Side-chain edits in a minibinder for usherin

The target is a fibronectin type-III domain of human usherin.

Target sequence: GVSPPTWTKIDNLEDTIVLNWRKPIQSNGPIIYYILLRNGIERFRGTSLSFSDKEGIQPFQEYSYQLKACTVAGCATSSKVVAATTQGV

Starting binder: GEYRRLLLAPIAFFTRRFLKRVGKNARLSVKPHDDGTVNIELHGPKKYLWFNVPRSDAEAAAEAVRRELQ

A model of the two together, with the target as the first chain:
């Protein structure tokens, strides 16, 4: 069957959140793309295993992320992770 | 110093907010990475709260989370 993608590392900076993940362990065919959602809104779509999210990111703020890994047969969705930025200088 | 305060304040604040939402049954997990950083993860039933800090700050960050769990 199809496994969901899993988060590997999330870096929290003042003005950026860098998200890293790994491919599903098992899938029905090749992964066509990943979709990264921030607070339910698509921020990234592509084949990379990493994304640096900067647009609209504010210091001392939390954001909720979810990731989909998609094949021609459909998508599998990661657990939701909340990441927060650090305090600005 | 100021750096440590700027790092720890968001950790304490967002941990407290997260725990109000999910309850104090959340579980703390500390996972080091090969790049010299450490994940401080707070696992709720349906979602996580995740911080990534340099290894030198990991004990202080984890302690900030533990204080909120008490």
């Amino acid at each position: 069957g199809v496994s969901p993608p899993t988060w590997t590392k999330i870096d929290n900076l003042e003005d950026t959140i860098v998200l890293n993940w790994r491919k599903p362990i098992q899938s029905n065919g090749p992964i066509i793309y990943y979709i990264l959602l921030r607070n339910g809104i698509e921020r990234f779509r592509g084949t990379s295993l990493s994304f640096s999210d900067k647009e609209g990111i504010q210091p001392f703020q939390e954001y909720s992320y979810q990731l989909k890994a998609c094949t021609v047969a459909g998508c599998a969705t990661s657990s939701k992770v909340v990441a927060a930025t650090t305090q600005g200088v | 110093g100021e750096y440590r305060r700027l790092l720890l304040a968001p950790i304490a604040f967002f941990t407290r907010r997260f725990l109000k939402r999910v309850g104090k049954n959340a579980r703390l997990s500390v996972k080091p990475h090969d790049d010299g950083t450490v994940n401080i993860e707070l696992h709720g039933p349906k979602k996580y709260l995740w911080f990534n800090v340099p290894r030198s700050d990991a004990e202080a960050a984890a302690e900030a989370v533990r204080r909120e769990l008490q």

All structures here are computed, and each edit's effect is inferred from the predicted interface rather than measured.

Should I prioritize methionine in place of Trp50 when choosing which binders to make?

Result: Yes, predicted binding rises sharply, and this design becomes the incumbent. On the binder's third strand, tryptophan touches target Trp7, Thr8, Ile10 and Val81, and its backbone hydrogen-bonds to Asn12. Methionine settles against target Lys9 and Ile10 and keeps the backbone pairing with Val82, while binder Asn52 gains contact with Lys9. A slimmer, flexible side chain may let the strands fit together better.

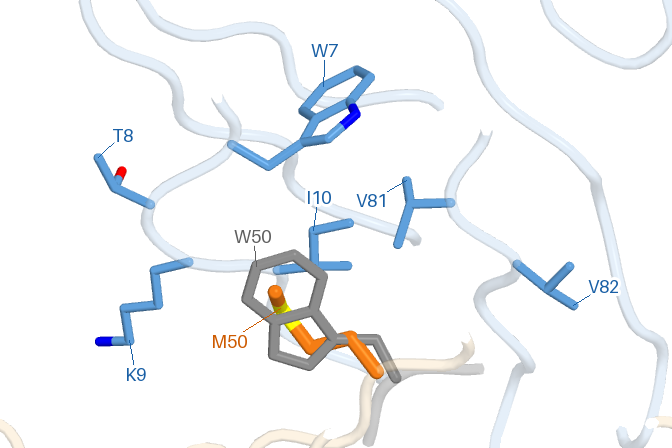
Methionine (orange) in place of binder Trp50 (gray), with target residues including Lys9, Ile10 and Val82 in blue. Here and below, any dashes link polar atoms that lie close in one sampled model; the text follows the consensus of the predictions, so the two can differ.

How would binding shift if the binder took on asparagine in place of Phe14?

Result: It is predicted to weaken greatly, so the incumbent stays. Phenylalanine, on the first helix, rests against target Phe60, Gln61, Glu62 and Ala84. With asparagine, the binder cannot be placed reliably. A small polar group probably cannot cover this patch as the ring does.

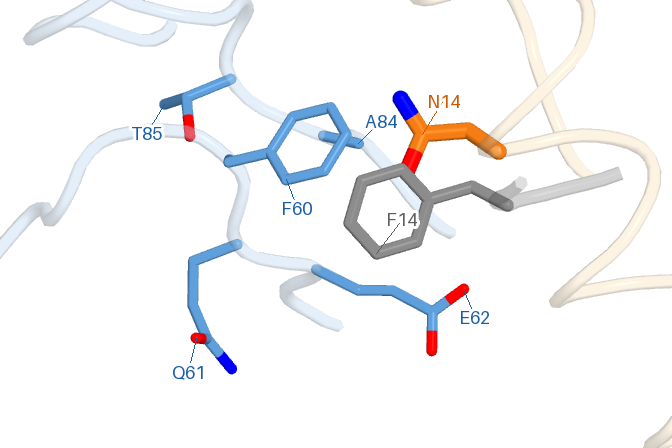
Asparagine in place of binder Phe14, near target Phe60, Gln61, Glu62 and Ala84.

Is it true that glutamate in place of binder Asn52 would leave binding unaffected?

Result: No, predicted binding drops steeply, and the edit is discarded. This third-strand asparagine touches target Lys9, and its backbone hydrogen-bonds to Asn12. The glutamate design yields no trustworthy complex, so repulsion from nearby target Asp11 is only a possible explanation.

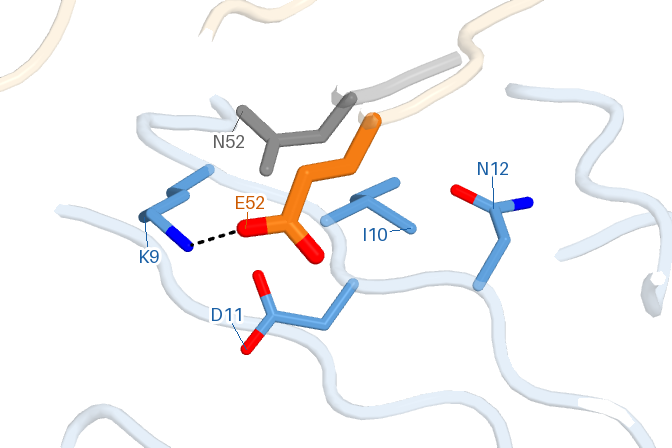
Glutamate in place of binder Asn52, near target Lys9, Asp11 and Asn12.

Is glutamate in place of binder Lys47 an upgrade over the incumbent?

Result: Yes, it is a predicted upgrade, and Glu47 joins Met50 in the incumbent. Both the old and new loop residues lie against target Lys80. A negative charge probably suits that neighbor better than another positive one.

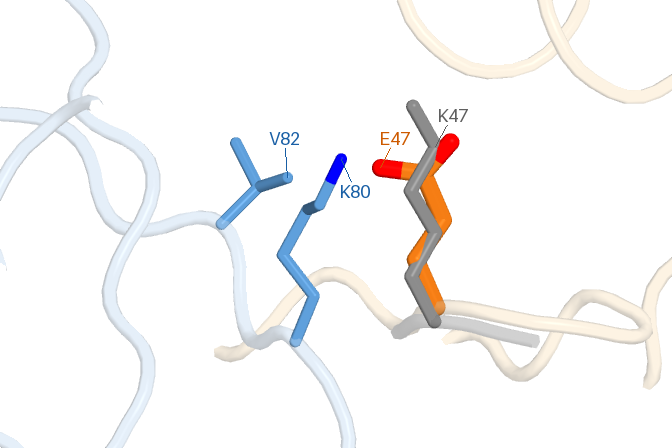
Glutamate in place of binder Lys47, beside target Lys80 and Val82.

Does aspartate in place of binder Lys46 leave binding unchanged?

Result: Yes, predicted binding is about the same, so the incumbent stands. Either loop residue only grazes target Lys80, which may be why charge matters little here. Binder Arg21 loses its salt bridge to target Glu62 without evident cost.

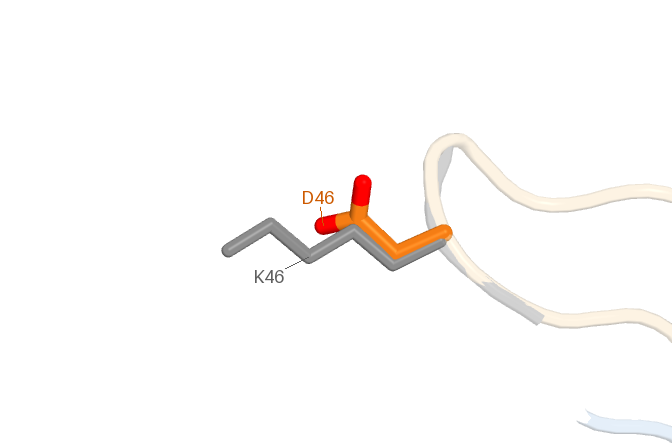
Aspartate in place of binder Lys46, with no target residue close enough to draw.

Does the design with isoleucine in place of Tyr48 gain or lose affinity?

Result: Neither; predicted affinity is conserved, and tyrosine stays. Isoleucine gives up the ring's contacts with target Trp7, Ser79 and Val81 but retains the backbone hydrogen bonds to Lys80 and Val82. Binder Met50 also trades contact with target Lys9 for Val81. Backbone pairing seems to matter more than the ring at this third-strand position.

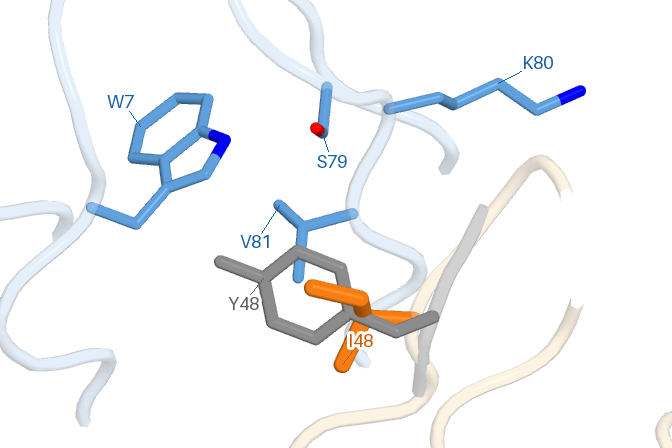
Isoleucine in place of binder Tyr48, near target Trp7, Ser79, Lys80 and Val81.

Should I prioritize a binder with histidine in place of Phe51?

Result: No, predicted binding falls sharply, and the incumbent holds. Phenylalanine only brushes target Asn12 and Ala84, yet the histidine design has no dependable docked structure. The contacts do not explain this; perhaps the hydrophobic ring steadies the third strand within the binder's own fold.

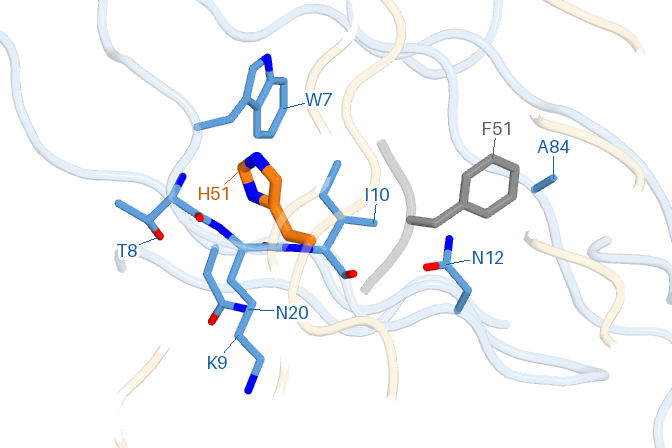
Histidine in place of binder Phe51, overlaid on the earlier design's pose, with target residues including Asn12 and Ala84.

How would binding shift with methionine in place of binder Asn39?

Result: It is expected to stay level, so the edit is not kept. Asparagine, on the second strand, hydrogen-bonds to the backbone of target Thr8, whereas methionine leans on Lys9. Binder Met50 and Asn52 both lose contact with Lys9, the former gaining target Val81 and Ala83, the latter a hydrogen bond to Ile10's backbone. Binder Tyr48 loses target Ser79. These exchanges may cancel out.

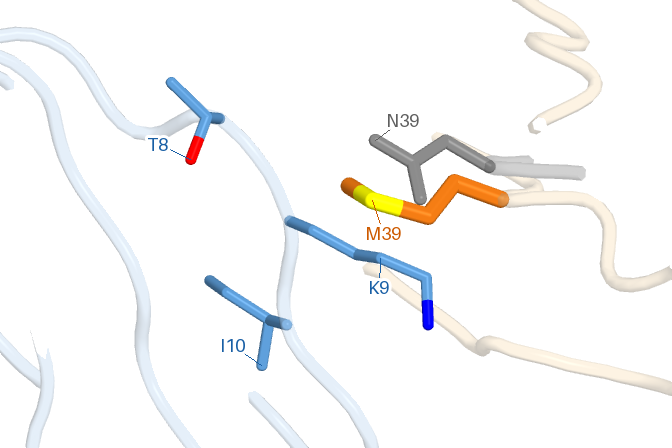
Methionine in place of binder Asn39, beside target Thr8, Lys9 and Ile10.

Is it true that tyrosine in place of binder Leu49 would leave binding unaffected?

Result: Yes, modelled binding is essentially unaffected, and leucine remains. Both side chains reach from the third strand to target Val82, so the larger ring appears to add nothing useful.

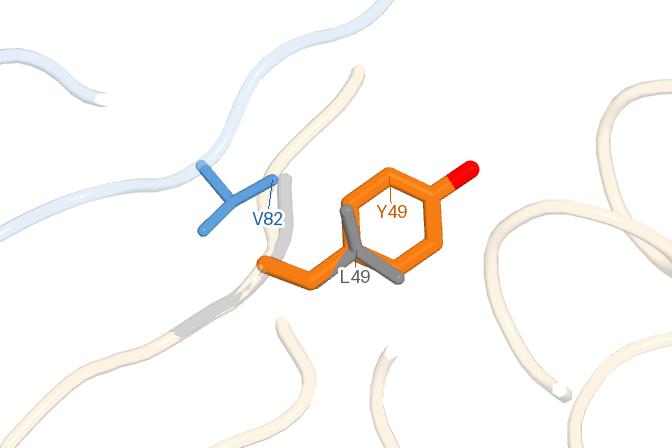
Tyrosine in place of binder Leu49, beside target Val82.

Is glutamine in place of binder Asp35 an upgrade over the incumbent?

Result: No, it is a predicted downgrade and is set aside. The loop aspartate forms a salt bridge with target Lys9, while neutral glutamine finds no lasting partner. Binder His33 gains contact with target Thr8, apparently too little to replace the charge pair.

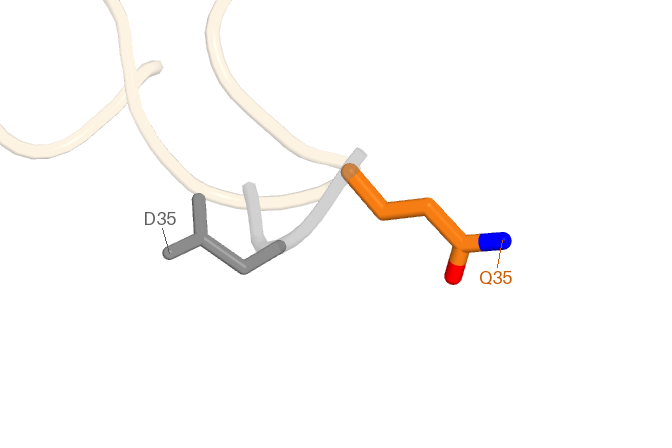
Glutamine in place of binder Asp35, with the old binder overlaid on the new pose and no target residue near enough to draw.

Does methionine in place of binder Lys46 leave binding unchanged?

Result: Yes, computed binding holds steady, and the incumbent stays. Methionine, like lysine and aspartate, merely skims target Lys80, suggesting that this loop position is too peripheral for its chemistry to count.

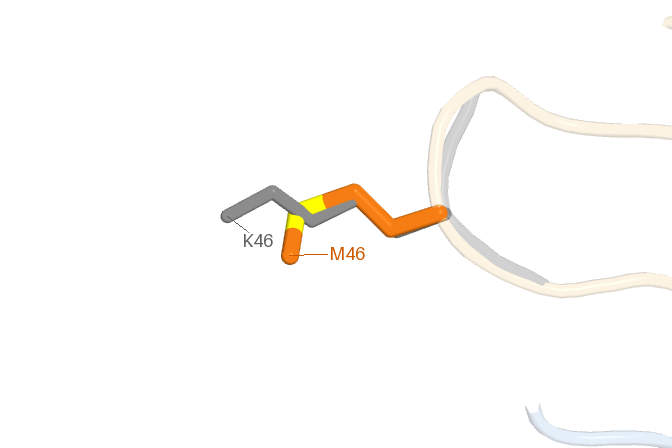
Methionine in place of binder Lys46, with no target residue within drawing range.

Does the design with leucine in place of Ala9 gain or lose affinity?

Result: Neither; predicted affinity is about equal, so alanine stays. On the first helix, alanine grazes target Phe60, and leucine reaches Phe60 and Gln87 just as lightly. A salt bridge appears between binder Glu47 and target Lys80, without net benefit.

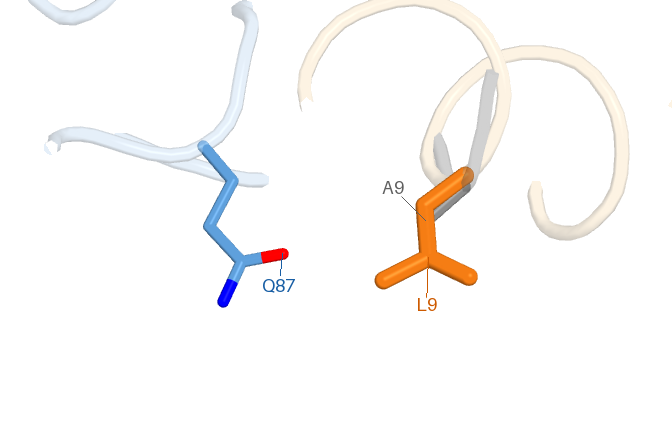
Leucine in place of binder Ala9, near target Gln87.

Should I prioritize a binder with arginine in place of Leu6?

Result: There is no particular reason to; predicted binding is unchanged, as is the incumbent. Leucine, on the first helix, touches target Val89, and arginine adds Gln87 and Gly88. These lie at the end of the target chain, where flexibility may make extra contact worth little.

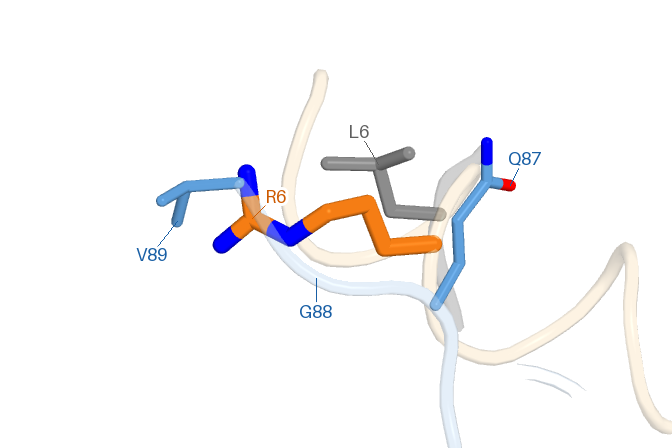
Arginine in place of binder Leu6, beside target Gln87, Gly88 and Val89.

How would binding shift if the binder took on proline in place of Glu47?

Result: It is predicted to weaken, so glutamate stays. Glutamate lies against target Lys80, which proline scarcely reaches. Losing the negative charge probably hurts, and proline may also constrain the loop.

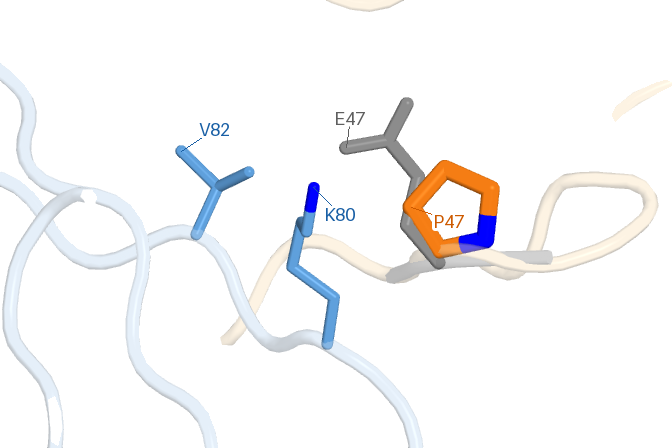
Proline in place of binder Glu47, near target Lys80 and Val82.

Is it true that tryptophan in place of binder Phe18 would leave binding unaffected?

Result: No, predicted binding drops, and phenylalanine is retained. Both rings meet target Val82 from the first helix, and binder Glu47 even gains a salt bridge to target Lys80. The contacts leave the loss unexplained, though the bulkier ring may fit awkwardly.

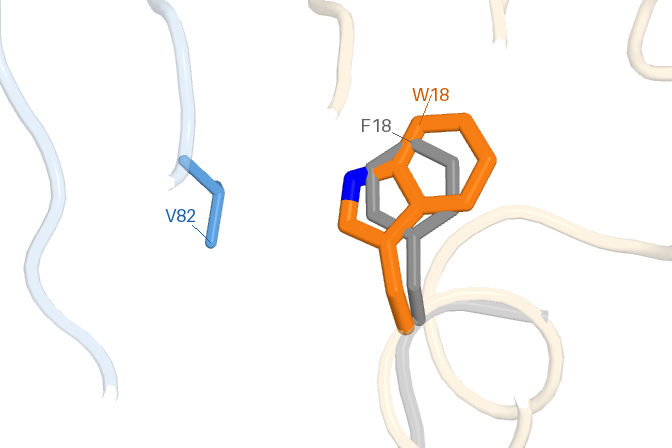
Tryptophan in place of binder Phe18, beside target Val82.

Is threonine in place of binder Pro10 an upgrade over the incumbent?

Result: Yes, it is a predicted upgrade and is carried forward. Threonine preserves proline's contact with target Phe60 and adds a hydrogen bond to Gln87. That bond plausibly explains the gain, although removing proline may also relax the first helix.

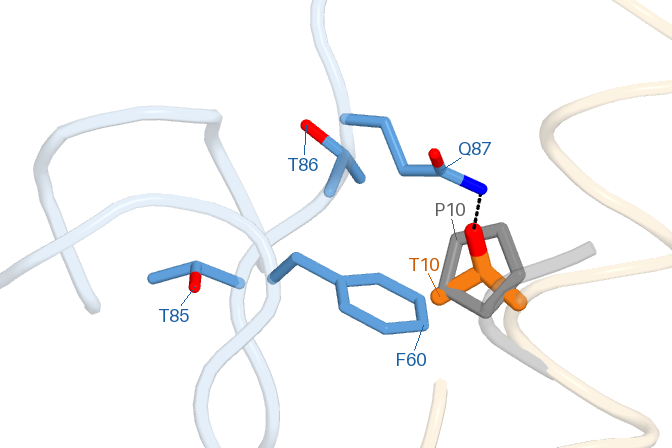
Threonine in place of binder Pro10, near target Phe60, Thr86 and Gln87.

The best design overall combines Thr10, Glu47 and Met50, and is predicted to bind far better than the start.

Final binder: GEYRRLLLATIAFFTRRFLKRVGKNARLSVKPHDDGTVNIELHGPKEYLMFNVPRSDAEAAAEAVRRELQ

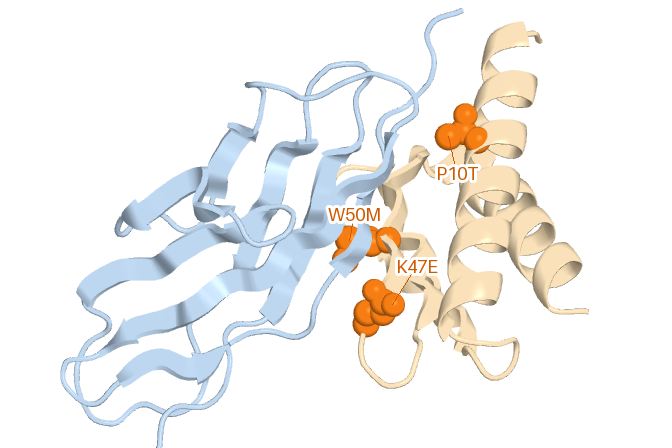
The final complex, with the target pale blue, the binder pale orange and the side chains that differ from the start as orange spheres.

What does this target want from a binder? The predictions favor a strand whose positions 48 and 50 pair with the backbone of target Lys80 and Val82, with flexible methionine rather than tryptophan at 50. They favor acidic residues at binder positions 35 and 47, facing target Lys9 and Lys80. On the binder's helix, they favor Phe14 over the patch around target Phe60, and Thr10 for its hydrogen bond to target Gln87.

Binder positions 6, 9, 39, 46, 48 and 49 tolerate the replacements tried, without predicted gain. The predictions disfavor glutamine at 35, proline at 47 and tryptophan at 18, and weigh most heavily against asparagine at 14, histidine at 51 and glutamate at 52.